# Shaping a nanobody against a Bifidobacterium GNAT acetyltransferase

A methionine stands out at this site on a GNAT family acetyltransferase from Bifidobacterium: it follows two acidic residues in a loop, putting a greasy side chain right beside negative charge. All structures here are models, and whether a mutation helps or hurts binding is a computed prediction that no experiment has checked.

Target sequence: MDAITPQFALKLTDAHARDSDQVVLVALDDDHVIGFAELLRTPRPPIDRPEAAELASLYVLADRRRQGVGRMLVEAGKRAVGNDRLALWVAGFNDNAQGFYRHIGFHETGLTQTEDMGLELEMTNY

Starting nanobody: QVQLQESGGGLVQAGGSLRLSCAASGTIFRFYIMGWYRQAPGKQREWVAGIPPDGSTIYADFVKGRFTISRDNAKNTVFLQMNSLKPEDTAVYYCNRRGENGSGGFDPWGKGTQVTVSS

The predicted pose of the binder on its target:
Amino acid sequence: MDAITPQFALKLTDAHARDSDQVVLVALDDDHVIGFAELLRTPRPPIDRPEAAELASLYVLADRRRQGVGRMLVEAGKRAVGNDRLALWVAGFNDNAQGFYRHIGFHETGLTQTEDMGLELEMTNY
Amino acid sequence: QVQLQESGGGLVQAGGSLRLSCAASGTIFRFYIMGWYRQAPGKQREWVAGIPPDGSTIYADFVKGRFTISRDNAKNTVFLQMNSLKPEDTAVYYCNRRGENGSGGFDPWGKGTQVTVSS
Repeated sequence: MDAITPQFALKLTDAHARDSDQVVLVALDDDHVIGFAELLRTPRPPIDRPEAAELASLYVLADRRRQGVGRMLVEAGKRAVGNDRLALWVAGFNDNAQGFYRHIGFHETGLTQTEDMGLELEMTNY
Repeated sequence: QVQLQESGGGLVQAGGSLRLSCAASGTIFRFYIMGWYRQAPGKQREWVAGIPPDGSTIYADFVKGRFTISRDNAKNTVFLQMNSLKPEDTAVYYCNRRGENGSGGFDPWGKGTQVTVSS
């Protein structure tokens, strides 16, 4: 047993994109979507970072987590938007997501907002 | 393009019930937080309820106990069961999706579905 090869493929899809500013990637295990990322070439306010893209959504099925799917989606997302600099919001109560983002190089910027589901923290990877 | 279609609204007497539906296109529906919003004449659109991918439910304080949000991921549909309706619930109701990493979806708002509660 030498190396673990991922059992999924990453695919850029326009089928779910809202407009040309949005990039959507899915992770596929055969015909099944096991993960998903949405990036925006231009961050939405109140993110005020014209040098960055926004990671607007990242989700991996619970039983497929810790298999590198999230990291690979983020890395493929950077390539698809042509920008290695990302900003995002993460829920203040979601320690697992915050830990994941820190592990792959994100840190809190100090900007926060409160939305319908509570406190959110801005993070960037630059 | 992603589209959201709301239905199920109508005229109902106070104390009555309605069940709203929202059909969302796309095979990735199950990965979004889905939400219901409403807008009464002269007021800002306000959040009503949300349902993350895991099926947990979250409600605004003003509707607690009277409304129930649910989803059917196989049919890409989210529902709002509205019981014990009051005249102040009169509004156009909208659904929208939100990513877990932010303030919500950028989908254009649909036409919504009118709910009118007579006294």

Numbering runs sequentially along each chain, not by an antibody scheme. Initially, CDR1 lies against target Val33, Phe36 and Tyr59, CDR2 touches target Tyr59 and Met117, and CDR3 forms salt bridges with target Arg18 and Asp116. Every mutation is in the nanobody and is made on the incumbent, the best design so far.

## Phenylalanine in place of Arg98, asparagine in place of Glu100

In CDR3, Arg98 pairs with target Asp116, and Glu100 rests against target Tyr59. The mutant ranks worse, and no reliable complex emerges. Losing the salt bridge is a plausible cause, though the two mutations cannot be separated.

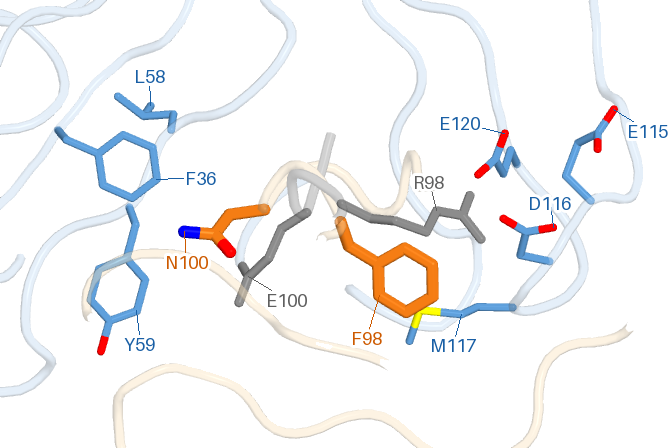
Phe98 and Asn100 near target Asp116 and Tyr59, with old side chains gray, new ones orange and target residues blue. In every panel, a dashed line is a polar contact in that particular model; the text counts only contacts that most of the models share.

## Alanine in place of Glu100

This time Glu100, the neighbor of target Tyr59, changes alone. The result is a predicted gain, and Ala100 is carried forward.

Alanine still touches target Tyr59, and its backbone hydrogen-bonds to target Ser57. Next door, Asn101 gains a backbone hydrogen bond with target Ala91. A small, neutral residue probably lets the loop settle against the strand without burying a charge.

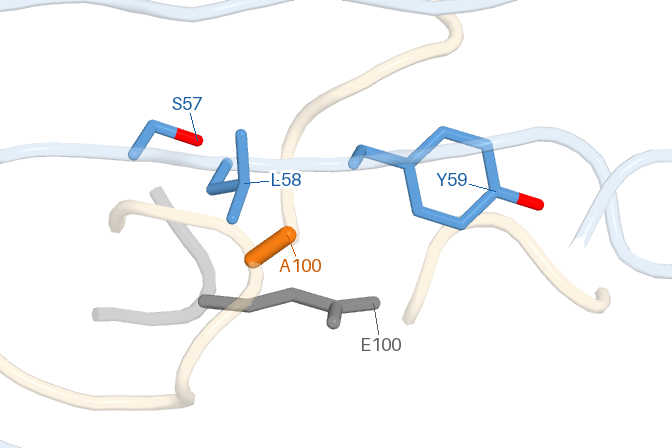
Alanine in place of Glu100, beside target Ser57, Leu58 and Tyr59.

## Tryptophan in place of Gly99, arginine in place of Gly104

These CDR3 glycines only graze the target, Gly99 at Ala56 and Ser57, Gly104 around Arg44 and Glu120. Predicted affinity is far lower, with no dependable pose. Tryptophan may be too bulky so near the strand, but neither mutation is tested alone.

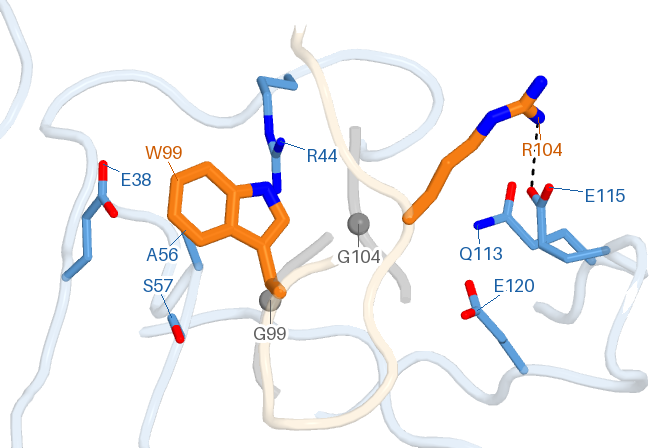
Trp99 and Arg104 among target Ala56, Ser57, Arg44 and Glu120.

## Glutamate in place of Tyr32, glutamine in place of Asp107

Tyr32 in CDR1 leans on target Phe36 and hydrogen-bonds to target Glu38, while Asp107 in CDR3 pairs with target Arg18. The mutant underperforms badly in silico and cannot be placed with confidence. Likely, Glu32 repels target Glu38 while neutral glutamine forfeits the salt bridge.

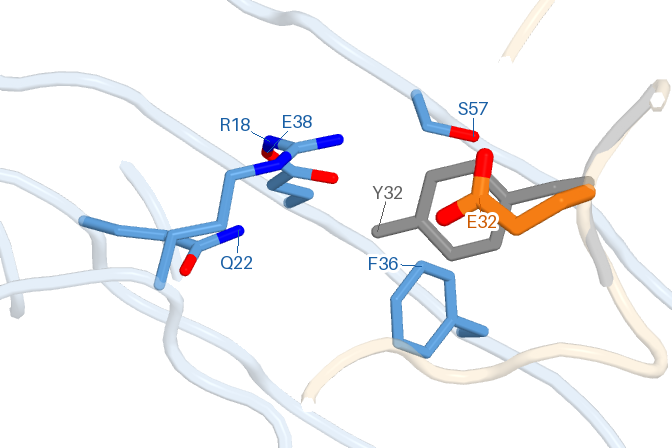
Glu32, laid onto the incumbent's pose, near target Phe36 and Glu38.

## Asparagine in place of Arg98, glutamine in place of Gly99

In the incumbent, Arg98 bridges target Asp116 and Glu120, and Gly99 skims target Ala56 and Ser57. A large predicted loss follows, leaving the binding mode uncertain. Removing a positive charge from the acidic patch could explain it, as could crowding at position 99.

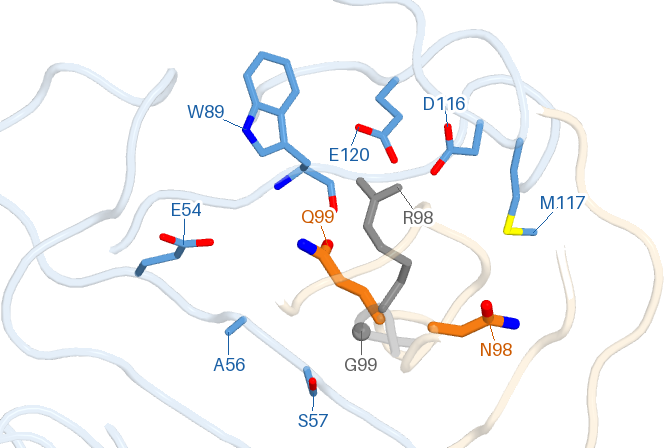
Asn98 and Gln99 with target Asp116, Glu120, Ala56 and Ser57.

## Tryptophan in place of Arg97, histidine in place of Arg98

Arg97 of CDR3 sits near a like charge, target Arg18, whereas Arg98 faces target Asp116 and Glu120. The pair ranks far worse and yields no trustworthy pose. Any relief from repulsion is perhaps outweighed by tryptophan's bulk, or by mostly neutral histidine failing to pair with the acids.

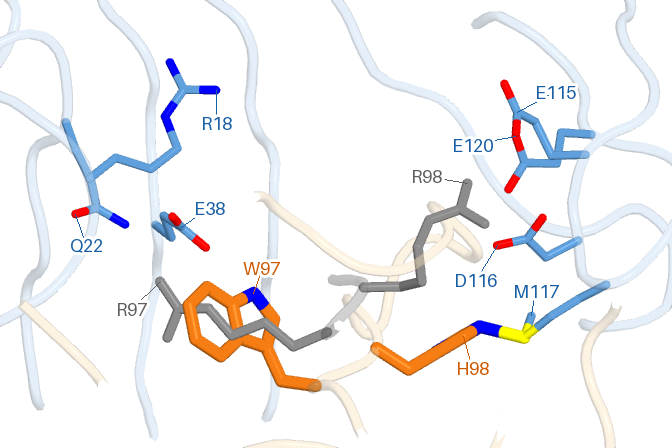
Trp97 and His98 near target Arg18, Asp116 and Glu120.

## Alanine in place of Gly26, phenylalanine in place of Tyr32

In CDR1, Gly26 brushes target Ala15 and His16, and Tyr32 engages target Phe36 and Glu38. The predicted effect is negative.

Ala26 finds no lasting contact. Phe32 keeps target Phe36 but lacks the hydroxyl that bonds to Glu38. Binder Arg97 pairs with that glutamate instead, while Asp107 loses its bridge to target Arg18 and Ala100 its bond to target Ser57. The missing hydroxyl may unsettle this polar network.

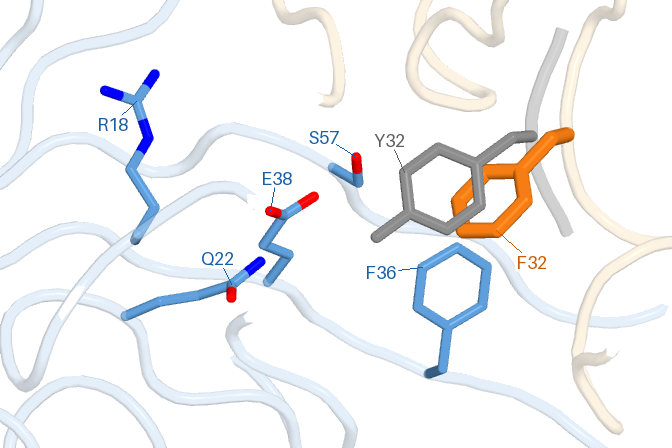
Phenylalanine in place of Tyr32, beside target Phe36 and Glu38.

## Histidine in place of Tyr32, tyrosine in place of Ala100

Tyr32 contacts target Phe36 and Glu38, and Ala100 lies against target Ser57 and Tyr59. Predicted affinity drops sharply, and the modelled placement is unreliable. Tyrosine may overfill the space that suits alanine, and the shorter histidine may miss Tyr32's partners.

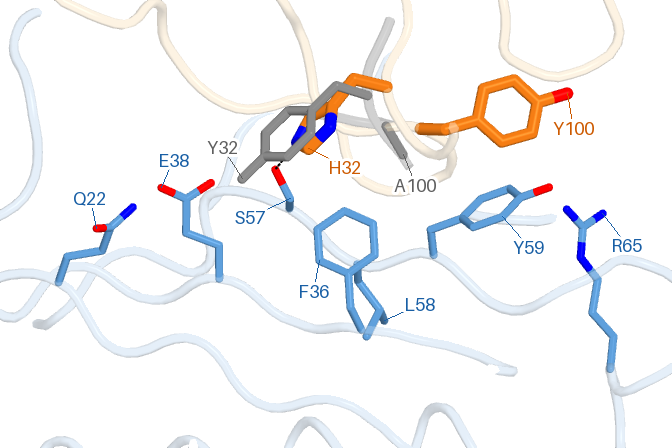
His32 and Tyr100 with target Phe36, Glu38, Ser57 and Tyr59.

## Leucine in place of Phe31, aspartate in place of Gly105

Phe31 of CDR1 nestles among target Val33, Phe36 and Tyr59, and the backbone of Gly105 in CDR3 bonds to target Arg44. This mutant ranks far worse, without a credible complex. Leucine may cover the hydrophobic patch less well, or aspartate may distort a turn that needs glycine.

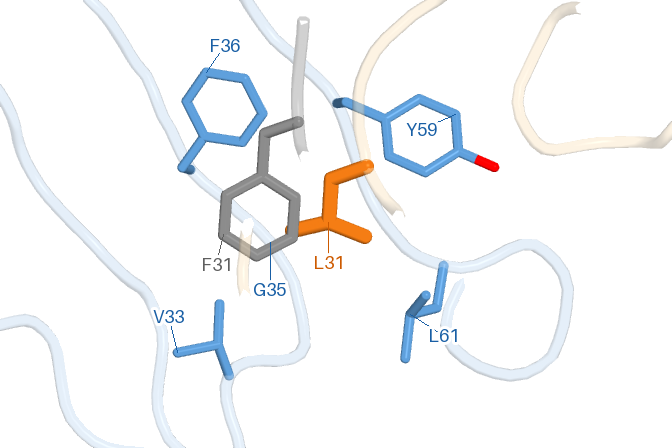
Leucine in place of Phe31, near target Val33, Phe36 and Tyr59.

## Tyrosine in place of Thr27, arginine in place of Pro53

Thr27 in CDR1 hardly reaches target Ala15 and His16, while Pro53 in CDR2 sits against target Tyr59. The predicted loss is large, and no pose is convincing. One possibility is that a long, charged arginine spoils the compact proline's fit.

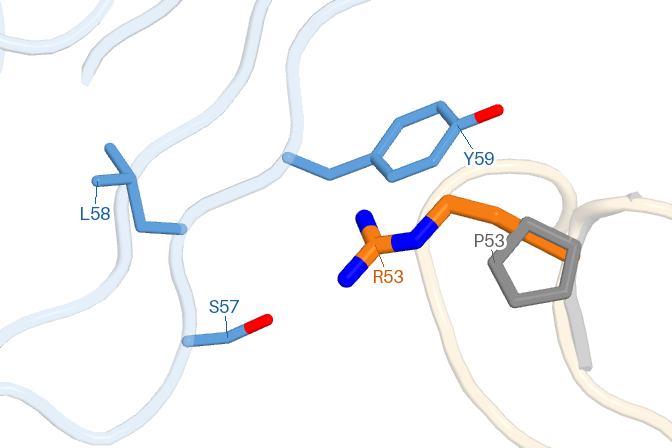
Arg53, laid onto the incumbent's pose, near target Ser57, Leu58 and Tyr59.

## Glycine in place of Ser103, tyrosine in place of Phe106

Both CDR3 residues make only glancing contact, Ser103 with target Trp89 and Glu120, Phe106 with target Arg44. The mutant outperforms the incumbent in silico, and both mutations stay.

The Gly103 backbone now hydrogen-bonds to target Glu120. Tyr106 packs against target Gln22, Glu38 and Arg44 and hydrogen-bonds to that glutamate. Binder Asn101 shifts from target Ala91 to Leu55 and Ala56. Glycine's flexibility, tyrosine's hydroxyl or both may help seat the loop.

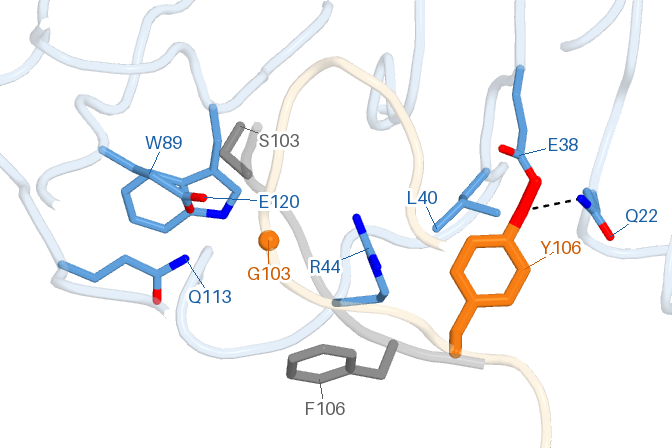
Gly103 and Tyr106 with target Glu120, Gln22, Glu38 and Arg44.

## Lysine in place of Arg98, arginine in place of Gly104

Arg98 pairs with target Asp116 and Glu120, and the Gly104 backbone now bonds to target Arg44. Predicted affinity is higher, making this the incumbent.

Lys98 bridges target Glu115 and Asp116, and Arg104 preserves the backbone bond. Unlike the earlier replacements at 98, lysine keeps the charge, and an extra cation plausibly suits the acidic loop. Arginine's acceptance here also points to Trp99 as the likelier culprit in their earlier pairing.

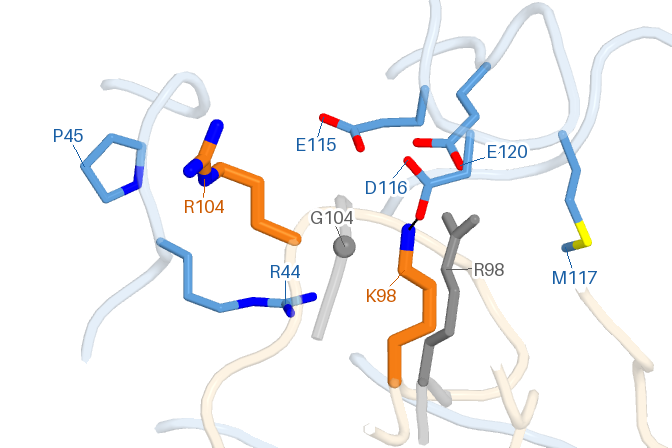
Lys98 and Arg104 near target Glu115, Asp116 and Arg44.

## Methionine in place of Phe31, tryptophan in place of Tyr32

Phe31 now touches target Val33, Phe36, Tyr59 and Leu61, and Tyr32 lies against target Phe36 and Glu38. The predicted effect is strongly negative.

Met31 keeps those partners and adds target Ile34 and Gly35, while Trp32 retains only target Phe36. Elsewhere, binder Ile33 and Pro52 lose target Met117, and Lys98 trades target Glu115 for Glu120 and Met117. The larger ring may shift the whole interface, so wider local contact need not mean a better fit.

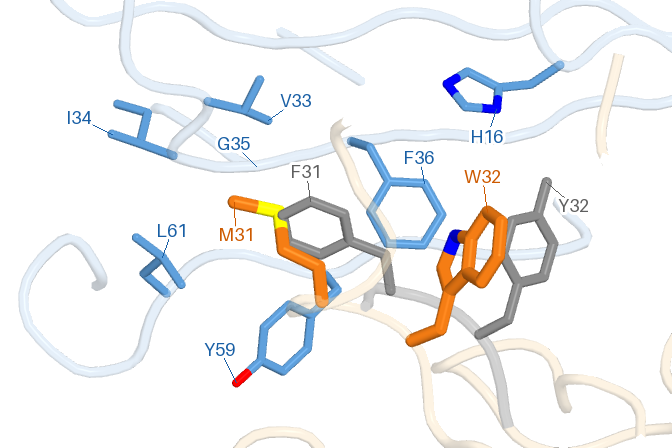
Met31 and Trp32 against target Val33, Ile34, Gly35 and Phe36.

## Isoleucine in place of Phe31, phenylalanine in place of Ile58

Phe31 occupies the patch around target Phe36 and Tyr59, and Ile58 of CDR2 touches target Met117. The mutant ranks far worse, and its position on the target is unresolved. Branched isoleucine may be a poor substitute for a flat ring, although this pair alone cannot assign blame.

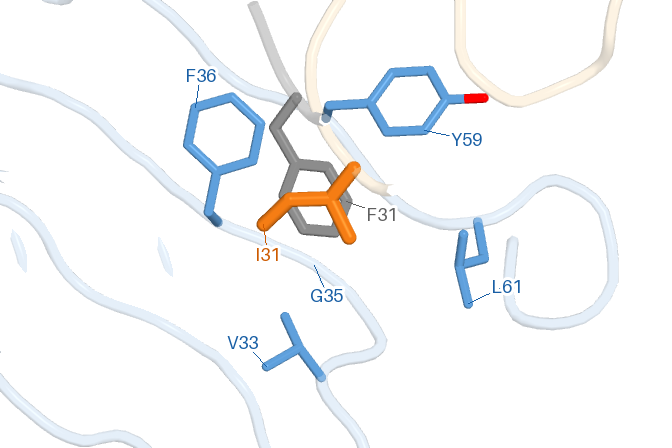
Isoleucine in place of Phe31, near target Val33, Phe36, Tyr59 and Leu61.

## Phenylalanine in place of Tyr32, valine in place of Pro53

Tyr32 meets target Phe36 and Glu38, and Pro53 meets target Tyr59. In silico, the mutant underperforms by a wide margin.

Phe32 keeps only target Phe36, and Val53 still reaches target Tyr59. Binder Pro52 loses target Met117, Asn101 loses its backbone bond with target Ala56, and Arg97 again pairs with target Glu38. Losing the hydroxyl or proline's rigidity may move the neighboring loops.

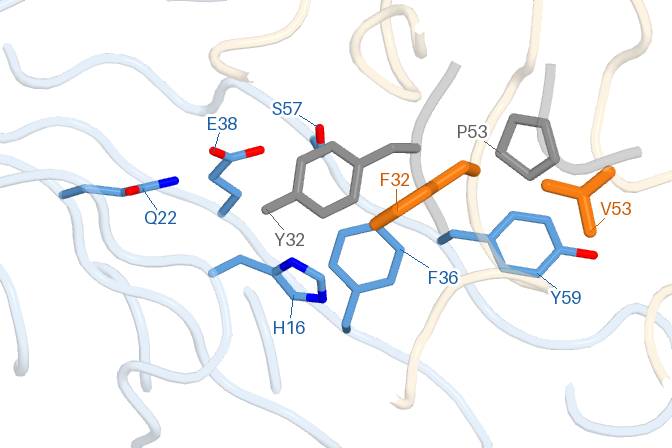
Phe32 and Val53 with target Phe36, Glu38 and Tyr59.

## Leucine in place of Ile28, phenylalanine in place of Ile58

Ile28 in CDR1 contacts target Phe36, and Ile58 contacts target Met117. This brings a predicted gain, and both mutations are kept.

Leu28 spans target Val26, Val33 and Phe36, and Phe58 reaches target Phe93 as well as Met117. Binder Phe31 adds target Ile34 and Gly35, though Tyr32 leaves target Glu38. Fuller packing on the two hydrophobic patches is the likely benefit. In hindsight, Ile31 probably caused the earlier loss alongside Phe58.

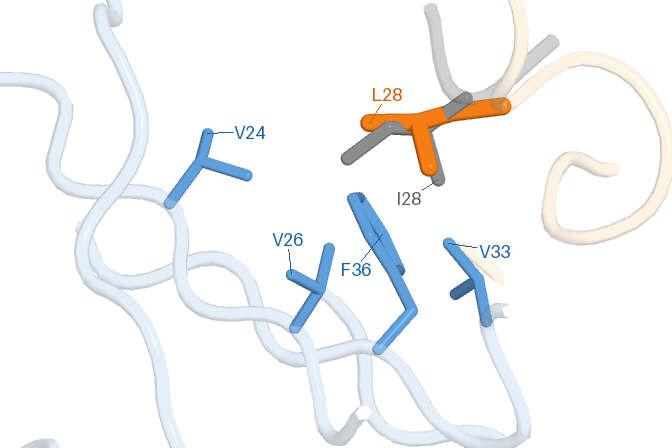
Leucine in place of Ile28, beside target Val24, Val26, Val33 and Phe36.

## What this target wants from a binder

The best design carries Leu28, Phe58, Lys98, Ala100, Gly103, Arg104 and Tyr106. It ranks far better than the start, and its interface is confidently predicted.

Final sequence: QVQLQESGGGLVQAGGSLRLSCAASGTLFRFYIMGWYRQAPGKQREWVAGIPPDGSTFYADFVKGRFTISRDNAKNTVFLQMNSLKPEDTAVYYCNRKGANGGRGYDPWGKGTQVTVSS

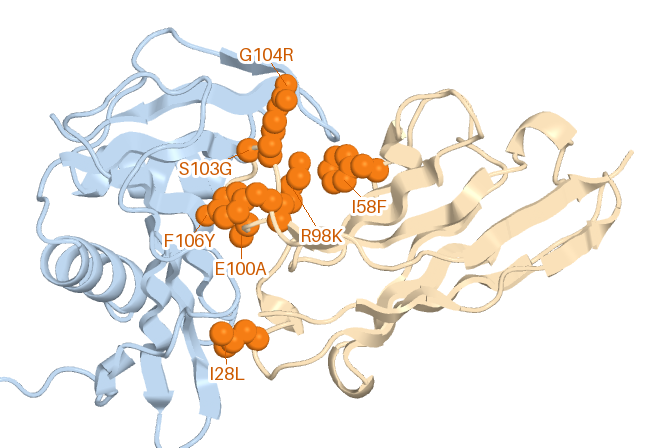
The whole final complex, target pale blue and binder pale orange, with side chains that differ from the start as orange spheres.

The predictions favor hydrophobic cover on two patches. Binder Leu28, Phe31 and Tyr32 gather around target Phe36, with Pro53 on nearby target Tyr59. Binder Ile33, Trp47, Pro52 and Phe58 surround target Met117. The acids beside that methionine suit positive side chains: in the final model, Lys98 pairs with target Glu115 and Asp116, and Arg104 with Glu115.

Elsewhere in CDR3, the models favor small residues at 99, 100 and 103, probably letting the backbone approach while Asn101 hydrogen-bonds to the target's strands and its Tyr101. Binder Tyr106 ends up against target Arg18, Leu40 and Arg44, and Asp107 pairs with target Arg18.

The predictions discourage removing the charge at binder position 98, adding bulk at 99 or 100, and replacing Phe31, Tyr32 or Pro53, even conservatively. Only Ala100 is tested alone, so the other preferences are inferences from paired mutations and modelled contacts.